A glycine lies in one of the β-strands of the site studied here, on the YopX family protein from Megamonas funiformis. With no side chain, it leaves its backbone open to an approaching partner. The binder is a nanobody of 113 residues. All structures and binding effects that follow come from prediction, not from measurement.

Target sequence: MDKILFRAKEKKNNTWVYGSYIQKGDTHLILPKGQYRSKKIHLYTLGQYVTTDPYGHDVYEGDILNVDDEYLALVDFDNERRGFVLNSTTLNEPFEDSITEFYVGGNKYDNPELVEEIEKRE

Starting nanobody: EVQLVESGGGVVQPGGSLRLSCVASRIISDLLFMAWYRQTPGNQRDWLATIIGKGFTVYADSVKGRFTVSRDNAKNTVYLQMNSLRPEDTALYYCRDTLYDYWGQGTLVTVSS

The two are predicted to dock like this:
């Protein structure tokens, strides 16, 4: 099963679409799996599939995880590490090296209040 | 699909308490991400609290220490215990399943003498 997937919010109705990312000049699109027509998207919401949580929910760049029932963290990309990391106020750790228990609880676009709580943990 | 029904709203004096309930139409799993919001006329919904997983909770500063969220999986229910209520807590209160983005219809809380 191919796990090279993206998501973004569709411009037409601001709902999440999942599939292949396509760029045609300045136009950004997702072609949903098994569909014929691509959808125009809000580029700032574009995120790549990272992994699947232990309960079968796909984790994407920009997702917010509950980690070990101890803290919330943002799934982010770190250019220096060239990989996905969990980003919290005090931690910046490689995603696959740092945890064994986690759950998707939201994302930074739909749940900005949770991002604010992550940032307040100082 | 999940349907969410809030109840427990009413009229209460300042300083009083209320417990709101949110009943889900399906069994709430350990992965339940439920949140409470409130809304006054002409304003956006304000986030109050979120309960995640086995009972991990996060609260907005405006209600921390006064409001407590909890769950009862046997009853498919999430609760919001509201203490030390103030007139500014008057609002329509909603529960939300944040993973699937389902909302209830709301229950009205009025804090007034």
């Amino acid at each position: 099963m191919d796990k090279i997937l993206f998501r973004a919010k569709e411009k037409k109705n601001n709902t999440w679409v999942y599939g292949s990312y396509i760029q045609k000049g300045d136009t950004h699109l997702i072609l949903p799996k098994g569909q014929y027509r691509s959808k125009k998207i809000h580029l700032y919401t574009l995120g790549q599939y990272v992994t699947t949580d232990p309960y079968g929910h796909d984790v994407y760049e920009g997702d917010i995880l509950n980690v070990d029932d101890e803290y919330l963290a943002l799934v982010d990309f770190d250019n220096e590490r060239r990989g996905f990391v969990l980003n919290s106020t005090t931690l910046n750790e490689p995603f696959e090296d740092s945890i064994t228990e986690f759950y998707v609880g939201g994302n930074k676009y739909d749940n900005p209040e949770l991002v604010e709580e992550i940032e307040k943990r100082e | 699909e999940v349907q969410l029904v809030e109840s427990g709203g009413g009229v209460v004096q300042p300083g009083g308490s209320l417990r709101l309930s949110c009943v889900a139409s399906r069994i709430i799993s350990d992965l339940l991400f439920m949140a409470w919001y409130r809304q006054t006329p002409g304003n956006q919904r304000d986030w109050l609290a979120t309960i995640i997983g086995k009972g991990f909770t996060v609260y907005a500063d405006s209600v921390k220490g006064r409001f407590t969220v909890s769950r009862d999986n046997a009853k498919n229910t999430v609760y919001l215990q509201m203490n030390s209520l103030r007139p500014e807590d008057t609002a329509l209160y909603y529960c939300r399943d944040t993973l699937y983005d389902y909302w209830g219809q709301g229950t009205l809380v009025t804090v007034s003498s």

Numbering runs sequentially along each chain, without an antibody scheme. The glycine is the target's Gly105, and the binder's Phe33, in CDR1, starts out resting on it. CDR2 lies over the target's Asn66 and Leu72, CDR3 reaches its His57, and the framework meets a helix carrying its Glu113 and Glu117. Each step edits the binder and is compared with the working design, the best one so far.

## Step 1: Ile52→His

With Ile52→His, predicted binding suffers badly. In CDR2, isoleucine packs against the target's Asn66 and Leu72, whereas the histidine variant cannot be placed with confidence. A polar ring may be a poor partner for the leucine. Ile52 stays.

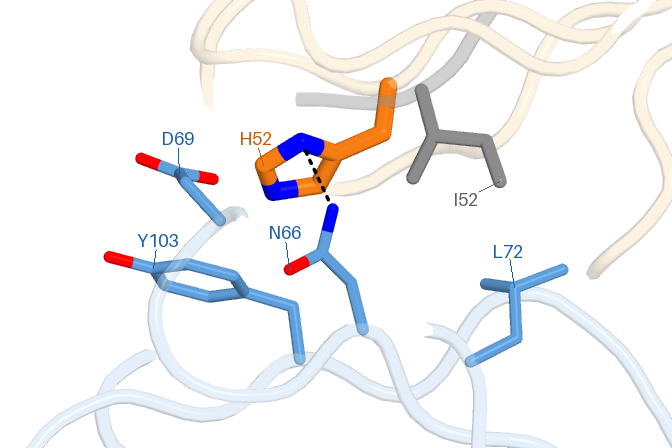
Ile52→His, with the old side chain in gray, the new one in orange, and the target's Asn66, Asp69, Leu72 and Tyr103 in blue. The close-ups each come from a single predicted structure, whose polar contacts are dashed; some don't hold up in repeat predictions, and the text doesn't count them.

## Step 2: Phe33→Tyr

The predicted verdict on Phe33→Tyr is a large loss. The phenyl ring lies on the target's Asn66, Tyr103, Val104 and Gly105. Tyrosine adds only a hydroxyl, yet no reliable complex emerges, which suggests little tolerance for a polar tip. Phe33 stays.

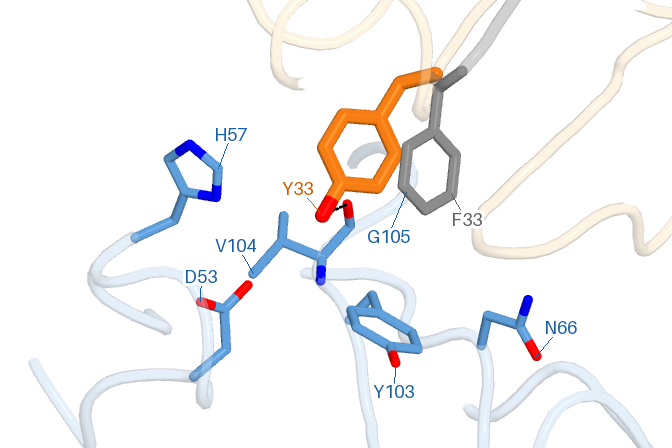
Phe33→Tyr near the target's Asn66, Tyr103, Val104 and Gly105.

## Step 3: Phe33→Leu

The computed effect of Phe33→Leu on binding is negative. Leucine keeps the hydrophobic character but gives up the flat ring, and the binder's placement becomes uncertain. An aromatic face probably covers the target's Gly105 better, so the edit is dropped.

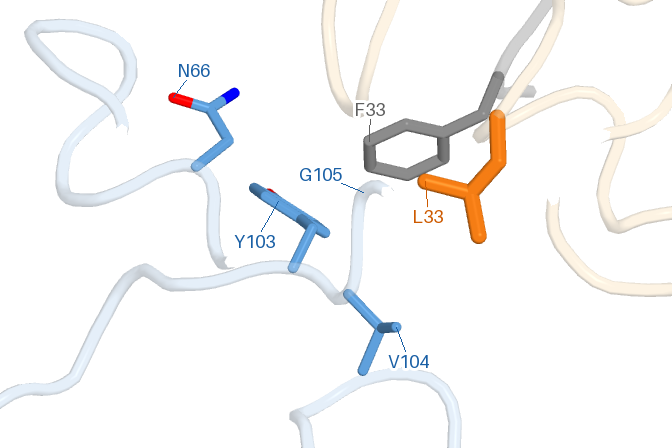
Phe33→Leu beside the target's Asn66, Tyr103, Val104 and Gly105.

## Step 4: Leu99→Asn

If Leu99→Asn is applied, binding is expected to go down. This CDR3 leucine packs on the target's His57. Asparagine has a similar shape but is polar, and it leaves no dependable model of the complex. Nonpolar surface seems to matter here, and leucine is kept.

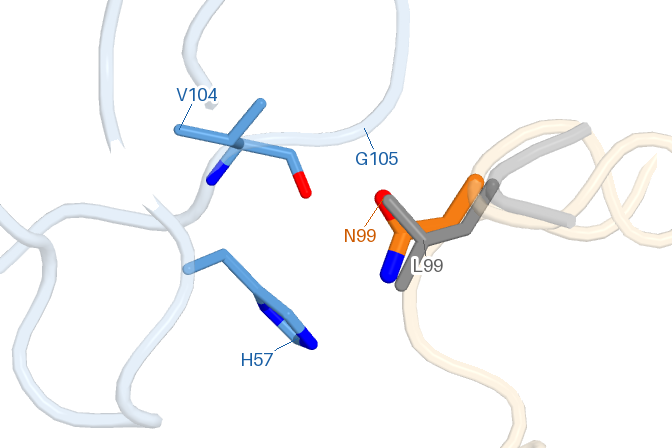
Leu99→Asn near the target's His57, Val104 and Gly105.

## Step 5: Leu99→Ile

Leu99→Ile is predicted to bind much more loosely than the working design. Where leucine rests on the target's His57, its isomer yields no trustworthy arrangement. Hydrophobicity alone is therefore not enough: isoleucine branches at the β-carbon, which may crowd the nearby backbone. Leu99 remains.

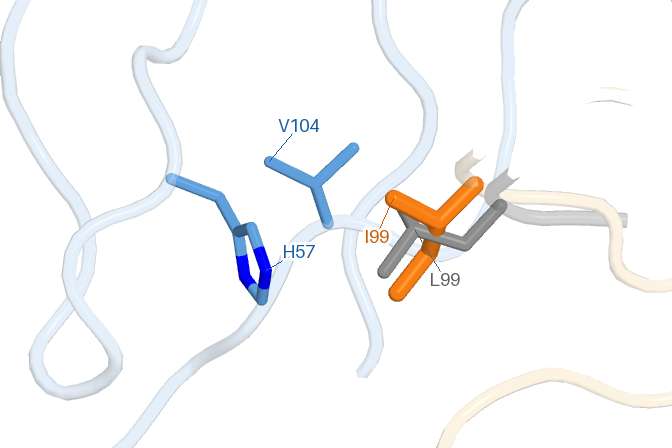
Leu99→Ile beside the target's His57 and Val104.

## Step 6: Ile52→Arg

With Ile52→Arg, modelled binding suffers. A long, charged side chain replaces the isoleucine that lies on the target's Asn66 and Leu72, and the docking becomes uncertain. Together with histidine, this hints that the spot prefers something compact and nonpolar. The edit is set aside.

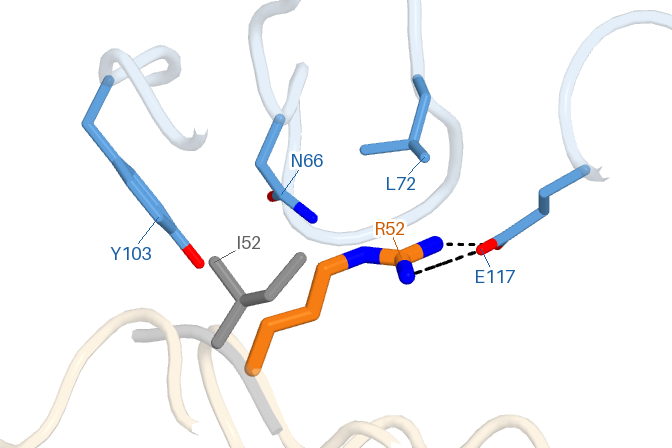
Ile52→Arg with the target's Asn66, Leu72, Tyr103 and Glu117.

## Step 7: Tyr100→Arg

The predicted verdict on Tyr100→Arg is a loss. This CDR3 tyrosine only grazes the target's His57, yet the arginine variant has no well-defined position on the target. So light a contact does not explain the result. The starting sequence is still the working design.

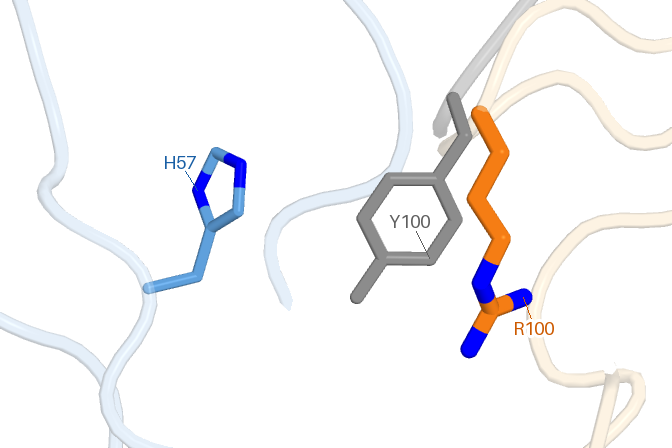
Tyr100→Arg next to the target's His57.

## Step 8: Tyr59→Arg

The computed effect of Tyr59→Arg on binding is strongly positive. Old and new side chains alike, at the end of CDR2, only brush the target's Glu117. Elsewhere, the binder's Arg96 gains a hydrogen bond to the backbone of the target's Asp110.

Added positive charge may suit this acidic part of the target, but no salt bridge forms at Arg59, and the contacts do not account for the size of the gain. Arg59 enters the working design.

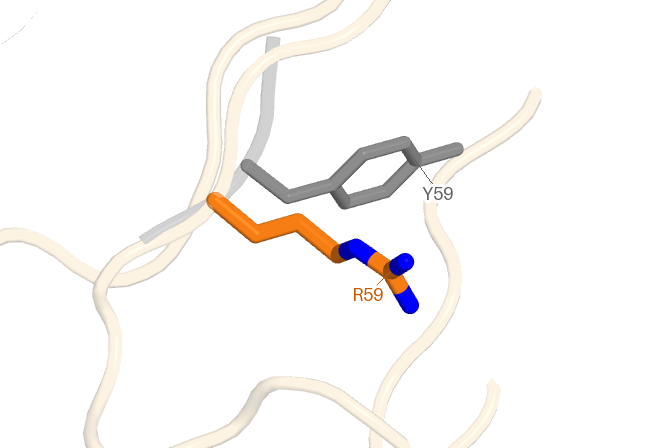
Tyr59→Arg, with no target residue close enough to be drawn.

## Step 9: Lys54→Arg

If Lys54→Arg is applied, binding is expected to go down. In CDR2, Lys54 makes a backbone hydrogen bond to the target's Asp69. Arginine loses that bond and merely skims the target's Tyr55, Asp69 and Tyr103.

The changes spread: the binder's Phe33 comes off the target's Asn66 and Leu72, its Leu99 comes off Gly105, and its Asp61 ends up near the like-charged Glu117. An edit that conserves charge can apparently still disturb how a binder sits. Lys54 stays.

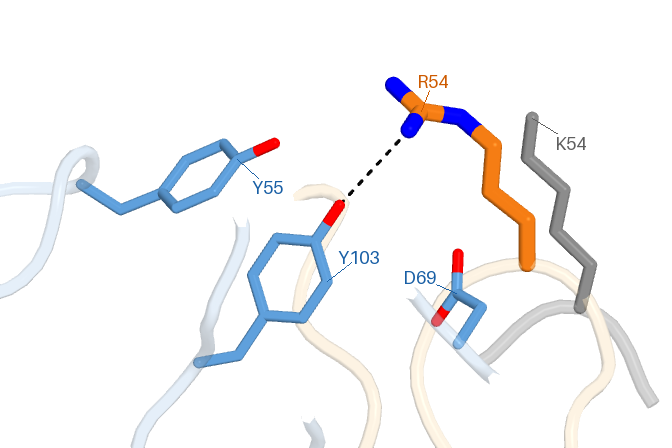
Lys54→Arg near the target's Tyr55, Asp69 and Tyr103.

## Step 10: Ile52→Pro

Ile52→Pro is predicted to bind more tightly than the working design. Proline packs on the target's Asn66 and Leu72 just as isoleucine does, so the new contacts come from its neighbors. The binder's Thr50 now meets the target's Leu114, its Phe56 meets Asn66, and its Gly55 makes a backbone hydrogen bond to Asp69.

Proline is compact and nonpolar, unlike histidine and arginine, and it restricts the backbone. It plausibly holds CDR2 in a shape that fits. Pro52 is carried forward with Arg59.

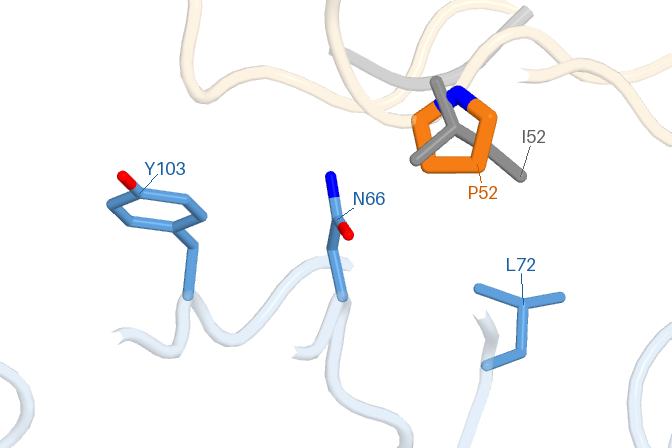
Ile52→Pro against the target's Asn66, Leu72 and Tyr103.

## Step 11: Leu99→Tyr

With Leu99→Tyr, predicted binding is essentially unaffected. In the current complex, Leu99 packs on the target's Val104 and Gly105 and forms a backbone-to-backbone hydrogen bond with Gly105. Tyrosine keeps all of this and also reaches the target's His57, to no evident benefit.

Leucine and tyrosine both offer ample nonpolar surface without a β-branch, which may be what separates them from asparagine and isoleucine. The working design retains leucine.

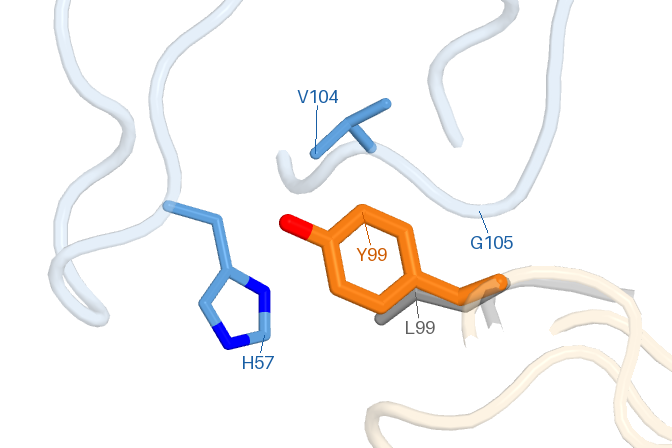
Leu99→Tyr with the target's His57, Val104 and Gly105.

## Step 12: Phe33→Ile

The predicted verdict on Phe33→Ile is a heavy loss. By now the ring sits among the target's Leu65, Asn66, Leu72, Gly105 and Leu114, bridging strands and helix. With isoleucine the complex cannot be modelled reliably. A shorter, branched side chain probably cannot span this hollow, and Phe33 stays.

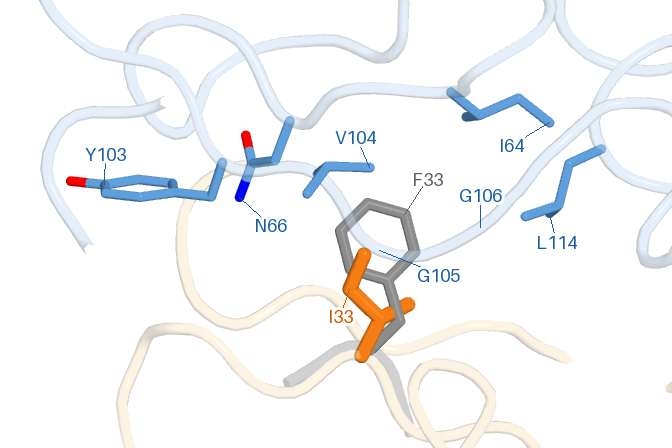
Phe33→Ile, with the variant laid onto the earlier design's pose, near the target's Asn66, Tyr103, Gly105 and Leu114.

## Step 13: Gly55→Leu

The computed effect of Gly55→Leu on binding is negative. Leucine preserves this CDR2 position's backbone hydrogen bond to the target's Asp69 and adds packing on the same residue. The binder's Val58 also gains contact with the target's Glu117.

Extra contact need not help, then. A greasy group is a poor match for a carboxylate, and the turn may need glycine's backbone freedom, though both reasons are inferences. Glycine is kept.

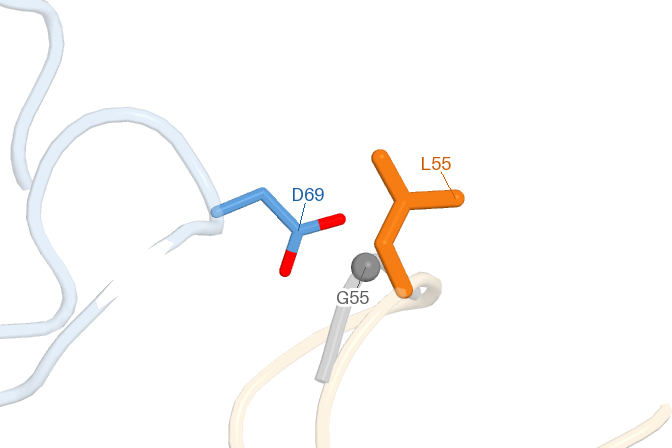
Gly55→Leu beside the target's Asp69.

## Step 14: Phe33→Val

If Phe33→Val is applied, binding is expected to fall sharply. Of the ring's partners on the target, valine keeps only Gly105, and the whole binder shifts. Its Leu31 leaves the target's Tyr103, and its Pro52 leaves Asn66 and Leu72.

The binder's Lys54 settles on the target's Tyr55 and Tyr103, and its Phe56 makes a backbone hydrogen bond to Asp69, but these do not compensate. The ring appears to position the surrounding loops, and it stays.

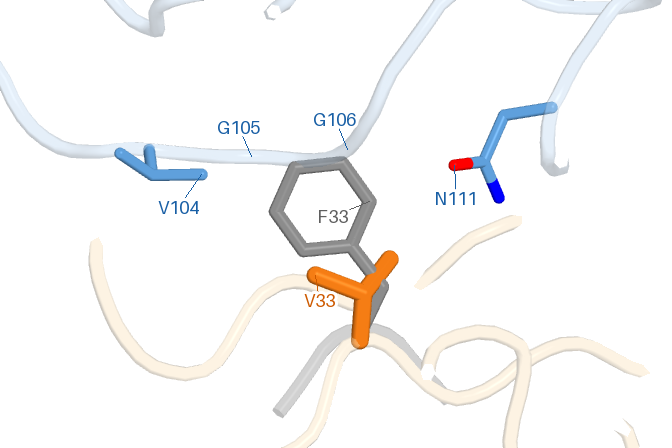
Phe33→Val, with the old binder laid onto the new pose, near the target's Val104, Gly105, Gly106 and Asn111.

## Step 15: Leu31→Phe

Leu31→Phe is predicted to bind more tightly than the working design. In CDR1, leucine packs on the target's Tyr55 and Tyr103. Phenylalanine holds both and extends to the target's Asp69, while the binder's Pro52 gains a backbone hydrogen bond to Asn66.

A broad aromatic ring likely suits a patch lined by tyrosines. Phe31 joins Pro52 and Arg59.

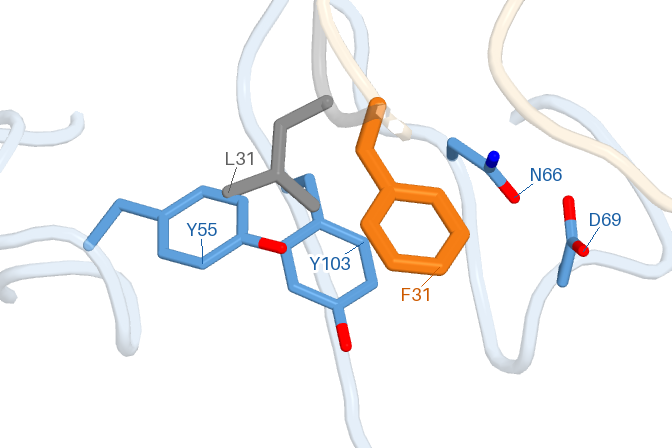
Leu31→Phe among the target's Tyr55, Asn66, Asp69 and Tyr103.

## Step 16: Lys54→Arg

With Lys54→Arg, predicted binding is about unchanged this time. Arginine keeps lysine's backbone hydrogen bond to the target's Asp69. The binder's Arg96 bonds to the backbone of the target's Asp110, and its Asp61 moves away from the target's Glu117, without a clear net gain.

Compare step 9, where the same edit breaks the Asp69 bond. Pro52 and Phe31, added since, may steady the interface, so the outcome seems to depend on context. Lysine is retained.

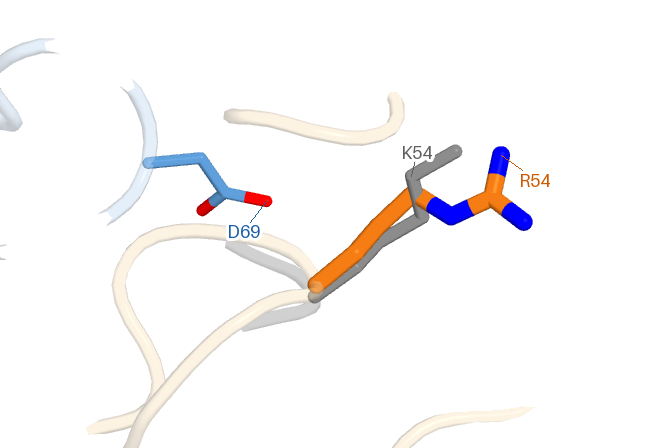
Lys54→Arg next to the target's Asp69.

## Step 17: Phe33→Thr

The predicted verdict on Phe33→Thr is a large loss. Threonine touches the target's Gly105 but falls short of Leu65, Asn66, Leu72 and Leu114. The binder's Leu99 also loses both its packing and its backbone hydrogen bond with Gly105. A small polar residue presumably leaves the hollow unfilled and CDR3 less well supported. The edit is dropped.

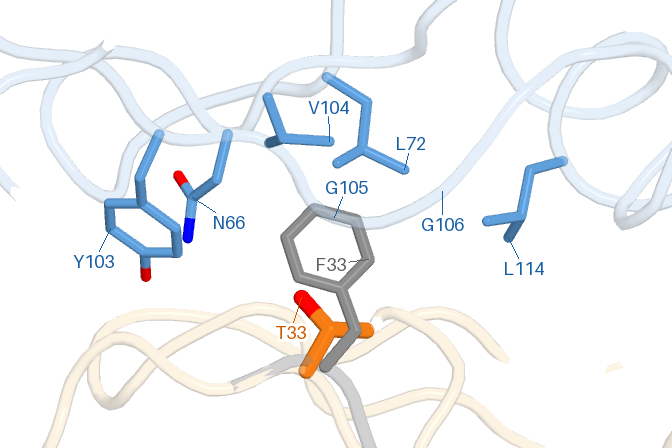
Phe33→Thr near the target's Asn66, Leu72, Gly105 and Leu114.

## Step 18: Phe33→Tyr

The computed effect of Phe33→Tyr on binding is strongly negative, as in step 2, but now there is a complex to inspect. Tyrosine hydrogen-bonds to the backbone of the target's Ile64 and Asn66. It still packs on Asn66, Leu72, Gly105 and Leu114, and it trades Leu65 for Tyr103 and Val104.

The cost appears nearby. The binder's Phe31 loses the target's Asp69, its Trp47 loses Leu114, and its Leu99 loses the backbone bond to Gly105. Making room for the hydroxyl seems to displace the neighbors, so Phe33 stays.

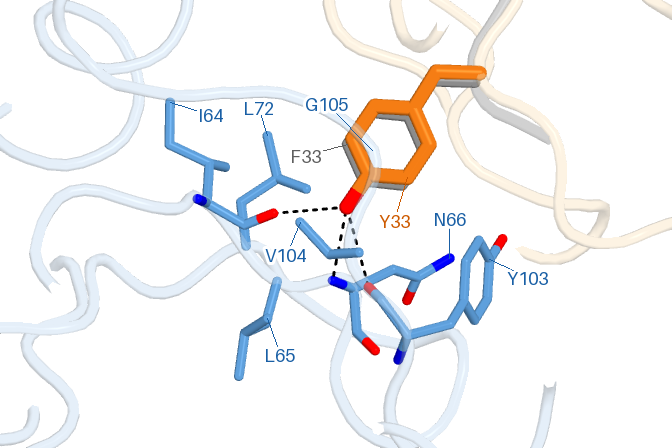
Phe33→Tyr among the target's Ile64, Leu65, Asn66, Leu72 and Gly105.

## The resulting design

The best design carries Leu31→Phe + Ile52→Pro + Tyr59→Arg. It is predicted to bind far better than the starting nanobody, and its interface is modelled with confidence.

Final nanobody: EVQLVESGGGVVQPGGSLRLSCVASRIISDFLFMAWYRQTPGNQRDWLATIPGKGFTVRADSVKGRFTVSRDNAKNTVYLQMNSLRPEDTALYYCRDTLYDYWGQGTLVTVSS

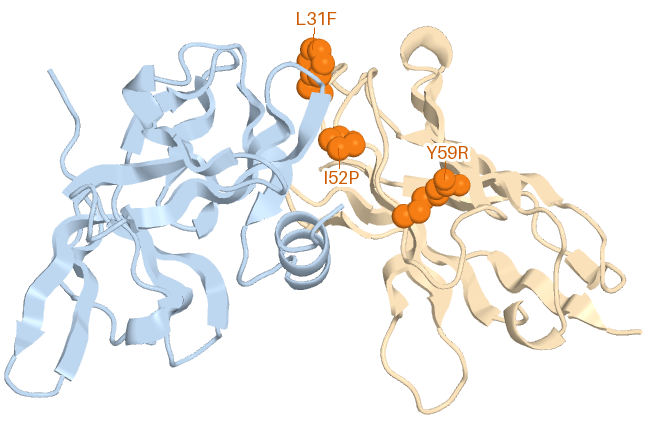
The whole final complex, with the target in pale blue, the binder in pale orange, and the side chains that differ from the start as orange spheres.

## What this target wants

The predictions favor phenylalanine at binder position 33, filling the hollow between the target's Leu65, Asn66, Leu72, Gly105 and Leu114. They favor another phenylalanine at 31, against the target's Tyr55 and Tyr103. At 99, leucine or tyrosine covers the target's Val104 and Gly105, while the backbone pairs with that glycine. The binder's Thr98 also bonds to Gly105, and its Tyr100 to His57.

In CDR2, the preference is for a compact proline at 52, lysine at 54 and glycine at 55, whose backbones bond to the target's Asn66 and Asp69. Arginine is favored at 59, for reasons the contacts leave open. The binder's Phe56 lies over the target's Tyr71 and Leu72, its Tyr37 and Trp47 meet the helix at Glu113, and its Asp61 pairs with Lys120 despite the nearby Glu117. No step tests these last positions.

The predictions disfavor smaller or hydroxyl-bearing side chains at 33, bulky polar ones at 52, leucine at 55, asparagine or isoleucine at 99, and arginine at 100. They also argue against new contacts that come at the expense of the backbone bond to the target's Gly105.